# Side-chain swaps in a minibinder against a DUF5655 domain protein

The starting design was a helical minibinder of 65 residues, set against a DUF5655 domain-containing protein from Actinomycetota.

Target sequence: METGRTPEEFFTGHPFALAVFERVLEISRGAAPVAVRVSTSQVALRVRHGFASVWLPGQYLRHPDAEVVVSIALGRHVDSPRFKEVVHPSSKHWIHHLEVRALADLDDEVAGWLREAAERAG

Starting binder sequence: MTAKEFYELFKKISDLMLKHEKDLEGSAKEIKKFMKKQFPDKKHLQFFIDTMRNFFGEEFEKEIQ

In silico complex, binder last:
Amino acid sequence: METGRTPEEFFTGHPFALAVFERVLEISRGAAPVAVRVSTSQVALRVRHGFASVWLPGQYLRHPDAEVVVSIALGRHVDSPRFKEVVHPSSKHWIHHLEVRALADLDDEVAGWLREAAERAG
Amino acid sequence: MTAKEFYELFKKISDLMLKHEKDLEGSAKEIKKFMKKQFPDKKHLQFFIDTMRNFFGEEFEKEIQ
């Protein structure tokens, strides 16, 4: 459900998660004309459709392992231990959940996945 | 709920969606009923709906409601 909130409002009290979002957006915009949609539960990154989102597992989990998760939709299953979970809700989409604990986690490998996802969504 | 429970449920629902992808209209009520029974509250259900709406668009939300 789309809201009138900004990403800054969504991440109130979570400056690290906001920084993660800003970095994800910066990387993704290097590859495509990315728009931002803030819903009740997550901040989505979209081109023609959504390809990634950033959300706060503490809103849903008693003892989250990370403050922030980046979910990345790709047209293939990326078999990496970095993903907490990968789900396959349709023949064309695998959603990969990446727990982020430091800005350094958003390295060249992650940047590559974000760019692939953003380009695929165009 | 725990992280394990949350991600396992997300995976179960995703697998159900994939299984019924070619007949989603005919399966929509069954999937919706399963989702409502499995999620502990509206915020967890809303998270799943928002996620699928983001990646598949409003067409998905229409079919599940």
């Amino acid at each position: 459900m789309e809201t009138g909130r900004t990403p800054e409002e969504f991440f109130t009290g979570h400056p690290f998660a906001l920084a993660v979002f800003e970095r994800v957006l910066e990387i993704s915009r290097g590859a495509a004309p990315v728009a931002v949609r803030v819903s009740t539960s997550q901040v989505a990154l979209r081109v023609r459709h959504g390809f990634a989102s950033v959300w706060l597992p503490g809103q849903y989990l008693r003892h989250p392992d990370a403050e922030v998760v980046v979910s990345i939709a790709l047209g293939r299953h990326v078999d990496s231990p970095r993903f907490k979970e990968v789900v396959h809700p349709s023949s064309k989409h695998w959603i990969h959940h990446l727990e982020v604990r430091a800005l350094a986690d958003l390295d060249d490998e992650v940047a590559g996945w974000l760019r692939e996802a953003a380009e695929r969504a165009g | 709920m725990t992280a394990k429970e949350f991600y396992e449920l997300f995976k179960k629902i995703s697998d159900l969606m994939l299984k019924h992808e070619k007949d989603l209209e005919g399966s929509a009520k069954e999937i919706k009923k399963f989702m409502k029974k499995q999620f502990p509250d509206k915020k967890h259900l809303q998270f799943f709906i928002d996620t699928m709406r983001n990646f598949f668009g409003e067409e998905f939300e229409k079919e599940i409601q």

The binder's first and third helices lay across the target's strands and adjoining loops. Helix 1 ran from target Trp55 to the loop around Pro89, while helix 3 reached from target Tyr60 and Ser41 to a hydrophobic patch around Phe51 and Ile95. All structures and binding effects described here were predicted by computation, not measured in a laboratory.

## 1. F10M/Q46F

There was reason to expect that F10M/Q46F made binding neither stronger nor weaker. In helix 1, the flexible Met10 kept target His97 and exchanged Val87 for Trp55. Binder position 46 only grazed the target with either side chain, and neither swap was kept.

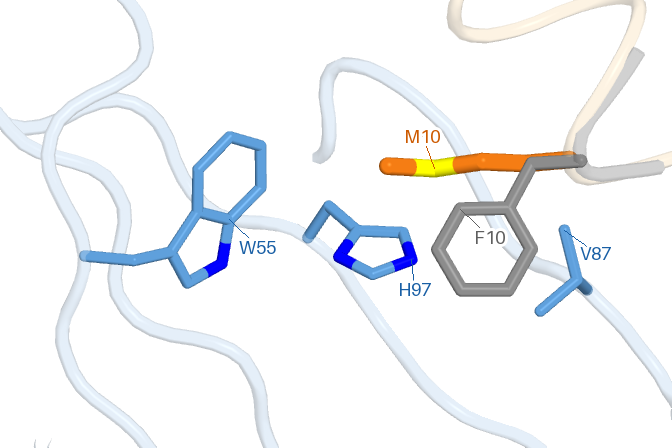
F10M near target Trp55, Val87 and His97, with the old side chain gray, the new one orange and target residues blue. In every panel, a dashed line is a polar contact in that particular model; the discussion ignores those that don't recur across predictions.

## 2. F6H/L18F

Relative to the working design, F6H/L18F gave a poorer predicted binder and was dropped. His6 still met target Trp55 and Leu61, although its polar ring may have suited these hydrophobic partners less well. Phe18 kept leucine's loop contacts, while hydrogen bonds to the backbone of target Arg62 and Ser41 disappeared elsewhere.

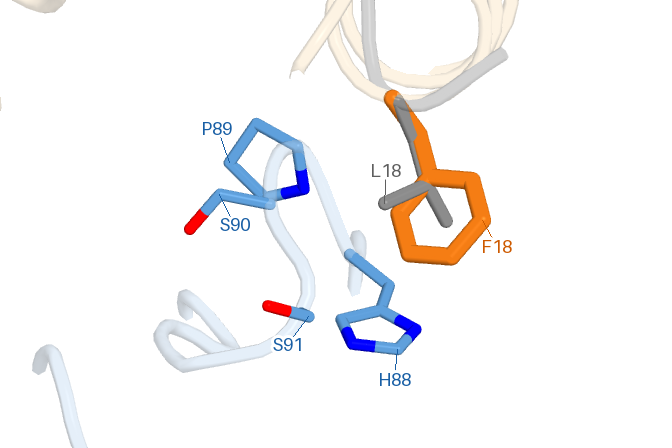
L18F beside target His88, Pro89, Ser90 and Ser91.

## 3. S14A/D50E

The modelled interaction of the S14A/D50E variant kept the strength of the working design, which stayed unchanged. Ala14, small like serine, still rested on target Val87 and Pro89. In helix 3, Glu50 lost some of aspartate's contacts but preserved the carboxylate and hydrogen bonds to target Ser39 and Ser41.

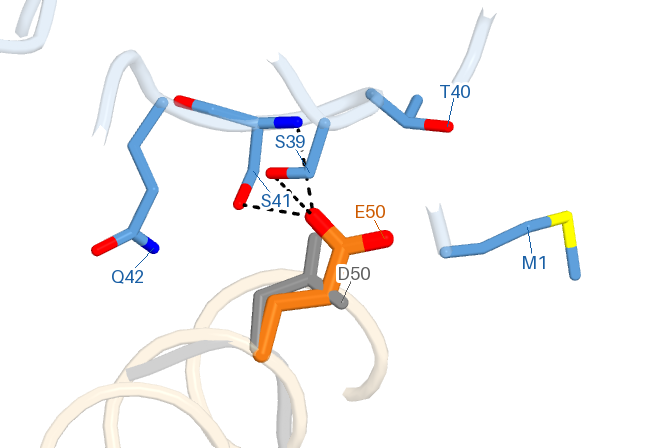
D50E near target Ser39, Thr40, Ser41 and Gln42.

## 4. N54H/F56M

What N54H/F56M did was boost predicted binding, and both swaps entered the working design. Near the end of helix 3, His54 gave up hydrogen bonds to target Arg46 and Gly50, but lay against Ala44, Leu45 and Gly50 and bonded to the backbone of Leu45 and Ala52. Met56 retained target Pro89 and His93 while leaving Ser90. Neither swap could be credited alone.

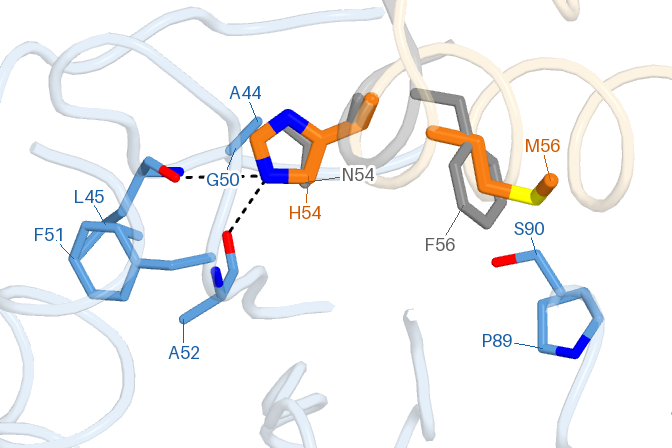
N54H/F56M with target Ala44, Leu45, Gly50, Ala52, Pro89 and Ser90.

## 5. E21W/F55L

There was reason to expect much weaker binding from E21W/F55L, which was rejected. Glu21 had hydrogen-bonded to target Ser91, whereas the bulky Trp21 found no steady partner. Leu55 stayed in the hydrophobic patch but no longer reached target Gly50 or Ser71.

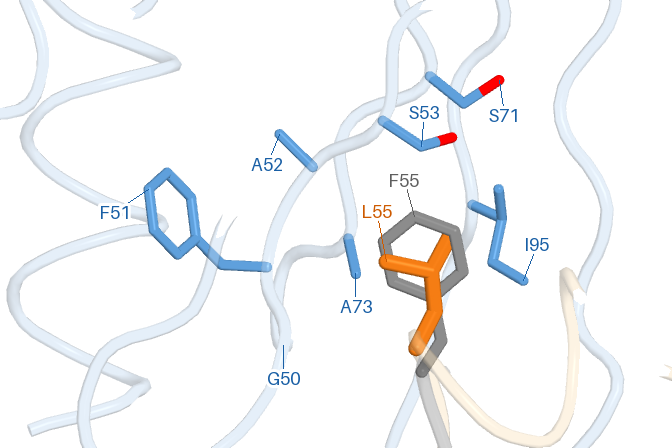
F55L among target Gly50, Phe51, Ser71, Ala73 and Ile95.

## 6. F10M/H54N

Relative to the working design, F10M/H54N gave an equivalent predicted binder and was not adopted. Met10 only brushed target Val87. The restored Asn54 lost target Leu45 but held Ala44 and the Ala52 backbone, suggesting that either asparagine or histidine could serve here.

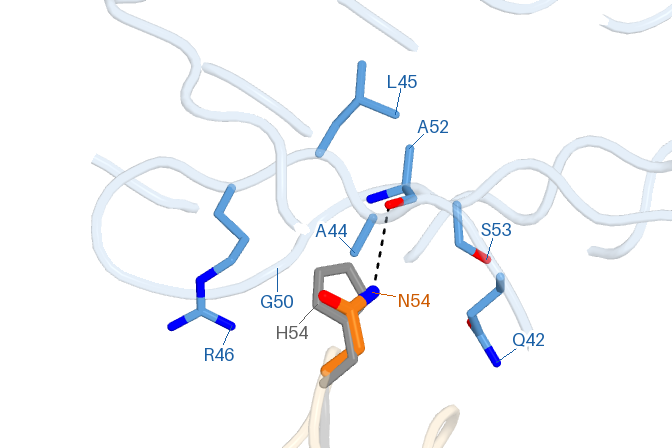
H54N near target Ala44, Leu45, Gly50 and Ala52.

## 7. L18P/F47R

The computed interaction of the L18P/F47R variant lost strength against the working design, and the pair was discarded. Proline, which tends to distort helices, removed the backbone hydrogen bond from binder position 18 to target Pro89, and nearby binder Ser14 and Glu21 also lost loop contacts. Arg47 kept phenylalanine's partners but brought a charge beside target Trp55 and Tyr60.

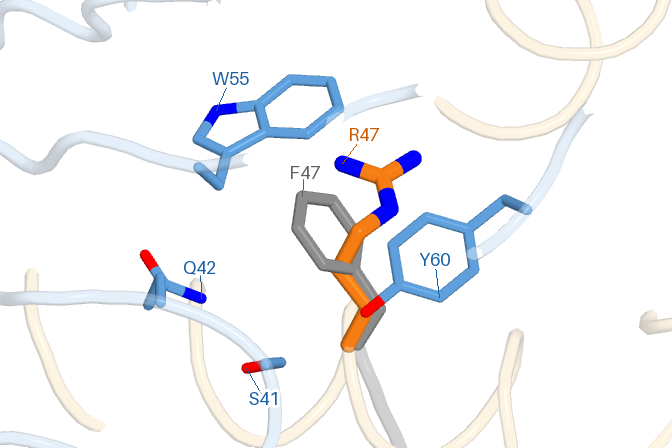
F47R beside target Ser41, Gln42, Trp55 and Tyr60.

## 8. Y7P/F47I

The predicted effect of Y7P/F47I was to reduce binding, so it was set aside. Binder Tyr7 had spanned target Trp55, Lys84, Glu85 and His97, of which Pro7 reached only Glu85. Ile47 retained phenylalanine's partners, making the lost tyrosine ring or a disturbed helix 1 the likelier cause.

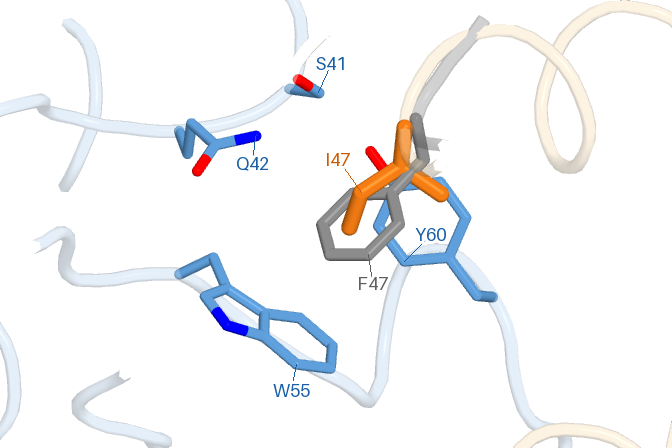
F47I beside target Ser41, Gln42, Trp55 and Tyr60.

## 9. R53N/F55L

There was reason to expect unchanged binding from R53N/F55L, and the working design stood. Binder position 53 had no lasting target contact before or after, and Leu55 again lost target Gly50 and Ser71. That leucine was tolerated here pointed toward Trp21 as the main liability in step 5.

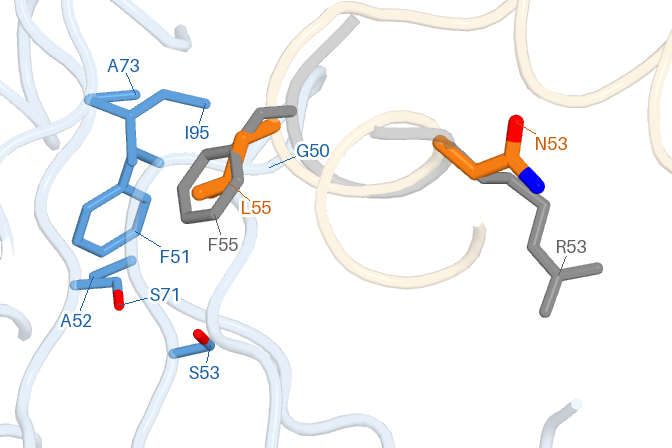
R53N/F55L with target Gly50, Phe51, Ser71, Ala73 and Ile95.

## 10. M1Y/K43I

Compared with the working design, M1Y/K43I made a poorer predicted binder and was not kept. At the binder's N terminus, Tyr1 lost the backbone hydrogen bond to target Arg62. In helix 3, Ile43 lost lysine's bond to the target Gln59 backbone and only skimmed Tyr60. Both swaps thus thinned contact with the same stretch of target.

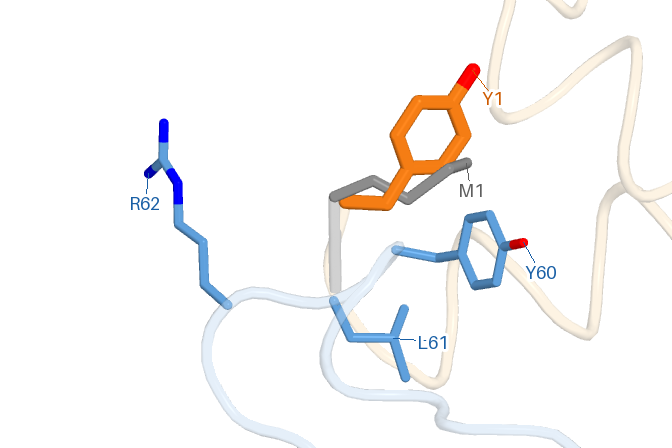
M1Y near target Tyr60, Leu61 and Arg62.

## 11. F10M/F47Q

The modelled interaction of the F10M/F47Q variant gained strength, making it the working design. Gln47 left target Trp55 but stayed against Ser41 and Tyr60, whose hydroxyl groups may have suited an amide. Met10 made only glancing contacts, and Glu59 in binder helix 4 gained a hydrogen bond to target His93. Earlier neutral pairs containing F10M hinted that Gln47 mattered more, without isolating it.

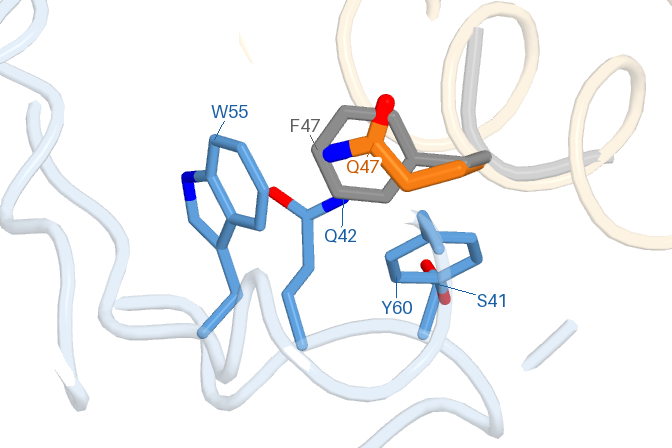
F47Q beside target Ser41, Gln42, Trp55 and Tyr60.

## 12. S14I/H54S

What S14I/H54S did was sharply reduce predicted binding, and it was rejected. Ser54 made only a backbone bond to target Gly50, apparently too short for the Ala44 and Ala52 contacts shared by histidine and asparagine. Ile14 kept target Val87 and Pro89, although its bulk may have contributed to contact shifts along helix 1.

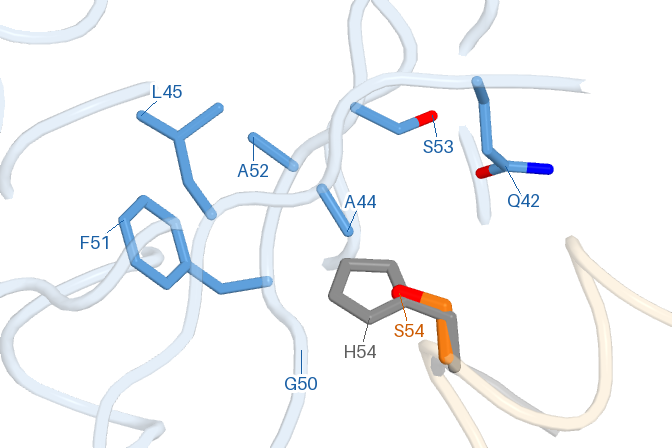
H54S near target Ala44, Leu45, Gly50 and Ala52.

## 13. E21L/K43A

There was reason to expect stronger binding from E21L/K43A, and both swaps were carried forward. Leu21 rested on target Ser90 without glutamate's bonds to Ser91, and binder Leu18 gained packing against target Pro89. Ala43 gave up target Gln59 and scarcely reached Tyr60. With hydrogen bonds also lost elsewhere, the contacts did not readily explain the gain.

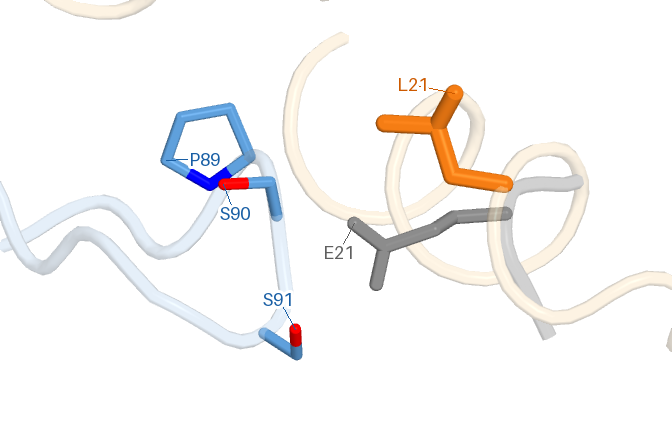
E21L beside target Pro89, Ser90 and Ser91.

## 14. F55L/E59R

Relative to the working design, F55L/E59R gave a far poorer predicted binder and was dropped. Leu55 once more fell short of target Gly50 and Ser71. Binder Glu59 had by now formed a hydrogen bond to target Ser90, whereas Arg59 held no steady contact. Given step 9, the charge reversal seemed the likelier cause.

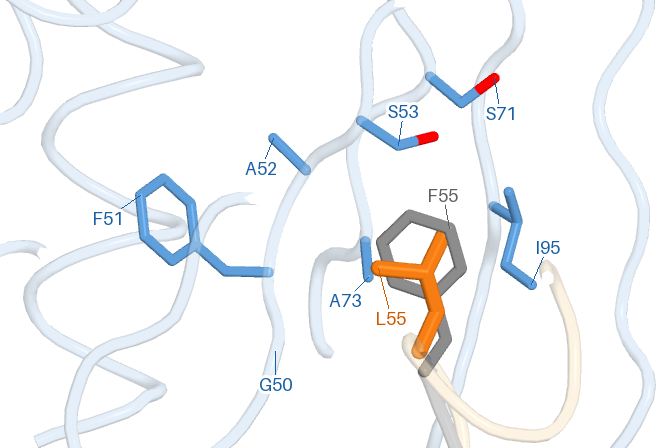
F55L among target Gly50, Phe51, Ser71, Ala73 and Ile95.

## 15. M52W/E59R

The computed interaction of the M52W/E59R variant lost much strength against the working design, which was retained. In helix 3, Met52 had bridged target Pro89 and Ile95, but the larger Trp52 met only Pro89. Arg59 again forfeited the bond to target Ser90, adding to the suspicion against this swap.

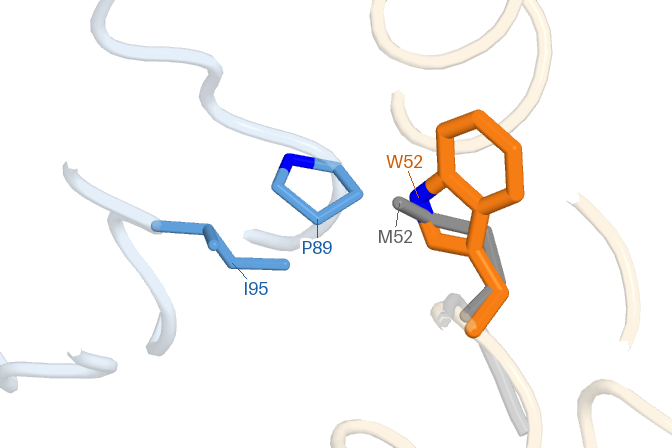
M52W beside target Pro89 and Ile95.

## 16. Q47F/G57P

The predicted effect of Q47F/G57P was to reduce binding greatly, and neither swap was kept. Phe47 regained target Trp55, and Pro57 reached target His49, so the contacts offered no clear explanation. Proline may have strained the loop after helix 3, where glycine had allowed flexibility, and removing Gln47 may also have contributed.

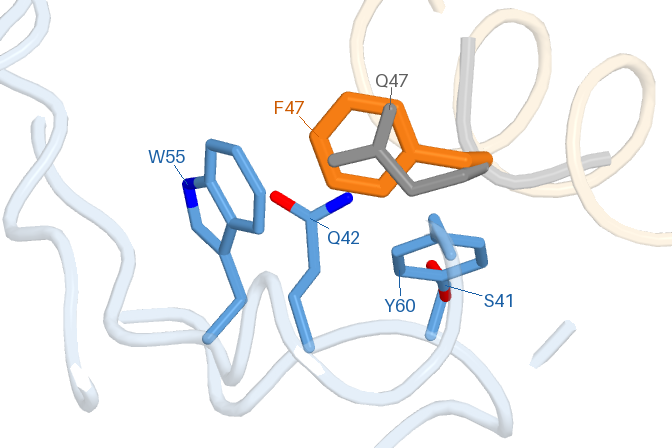
Q47F beside target Ser41, Gln42, Trp55 and Tyr60.

## The final design and the target's preferences

The best design came from step 13 and carried F10M/E21L/K43A/F47Q/N54H/F56M. It was predicted to bind far better than the start, with a confidently modelled interface.

Final binder sequence: MTAKEFYELMKKISDLMLKHLKDLEGSAKEIKKFMKKQFPDKAHLQQFIDTMRHFMGEEFEKEIQ

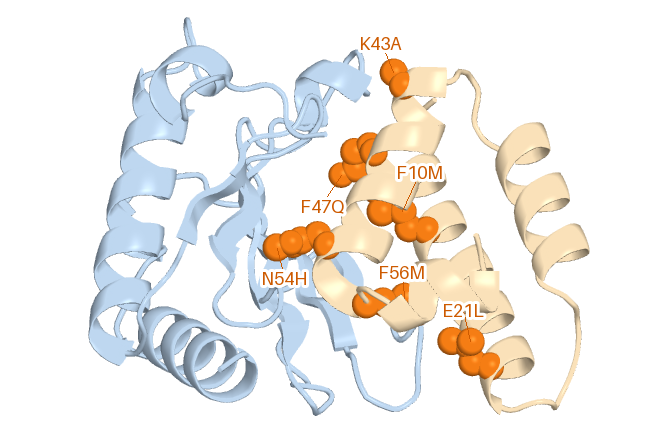
The final complex, with the target pale blue, the binder pale orange and side chains that differ from the start as orange spheres.

In binder helix 1, the predictions favored aromatic Phe6 and Tyr7 against target Trp55, a small residue at position 14, and leucines at 18 and 21 along the target's Pro89 loop. In helix 3, they favored a mixed face. Its polar part placed Gln47 and an acidic residue at 50 beside target Ser41, with histidine or asparagine at 54 reaching the target Ala52 backbone. Its hydrophobic part placed Met52, Phe55 and Met56 over target Phe51, Pro89 and Ile95, with leucine at 55 tolerated in one pairing. Alanine sufficed at binder position 43. Binder His44 and Thr51, never varied, hydrogen-bonded to target Tyr60 and Gln42, and glutamate was preferred at binder position 59, near target Ser90.

The predictions disfavored binders with proline at 7, 18 or 57, tryptophan at 21 or 52, serine at 54 or arginine at 59, as well as F6H/L18F and M1Y/K43I. Because every step paired two swaps, preferences at single positions remained inferences.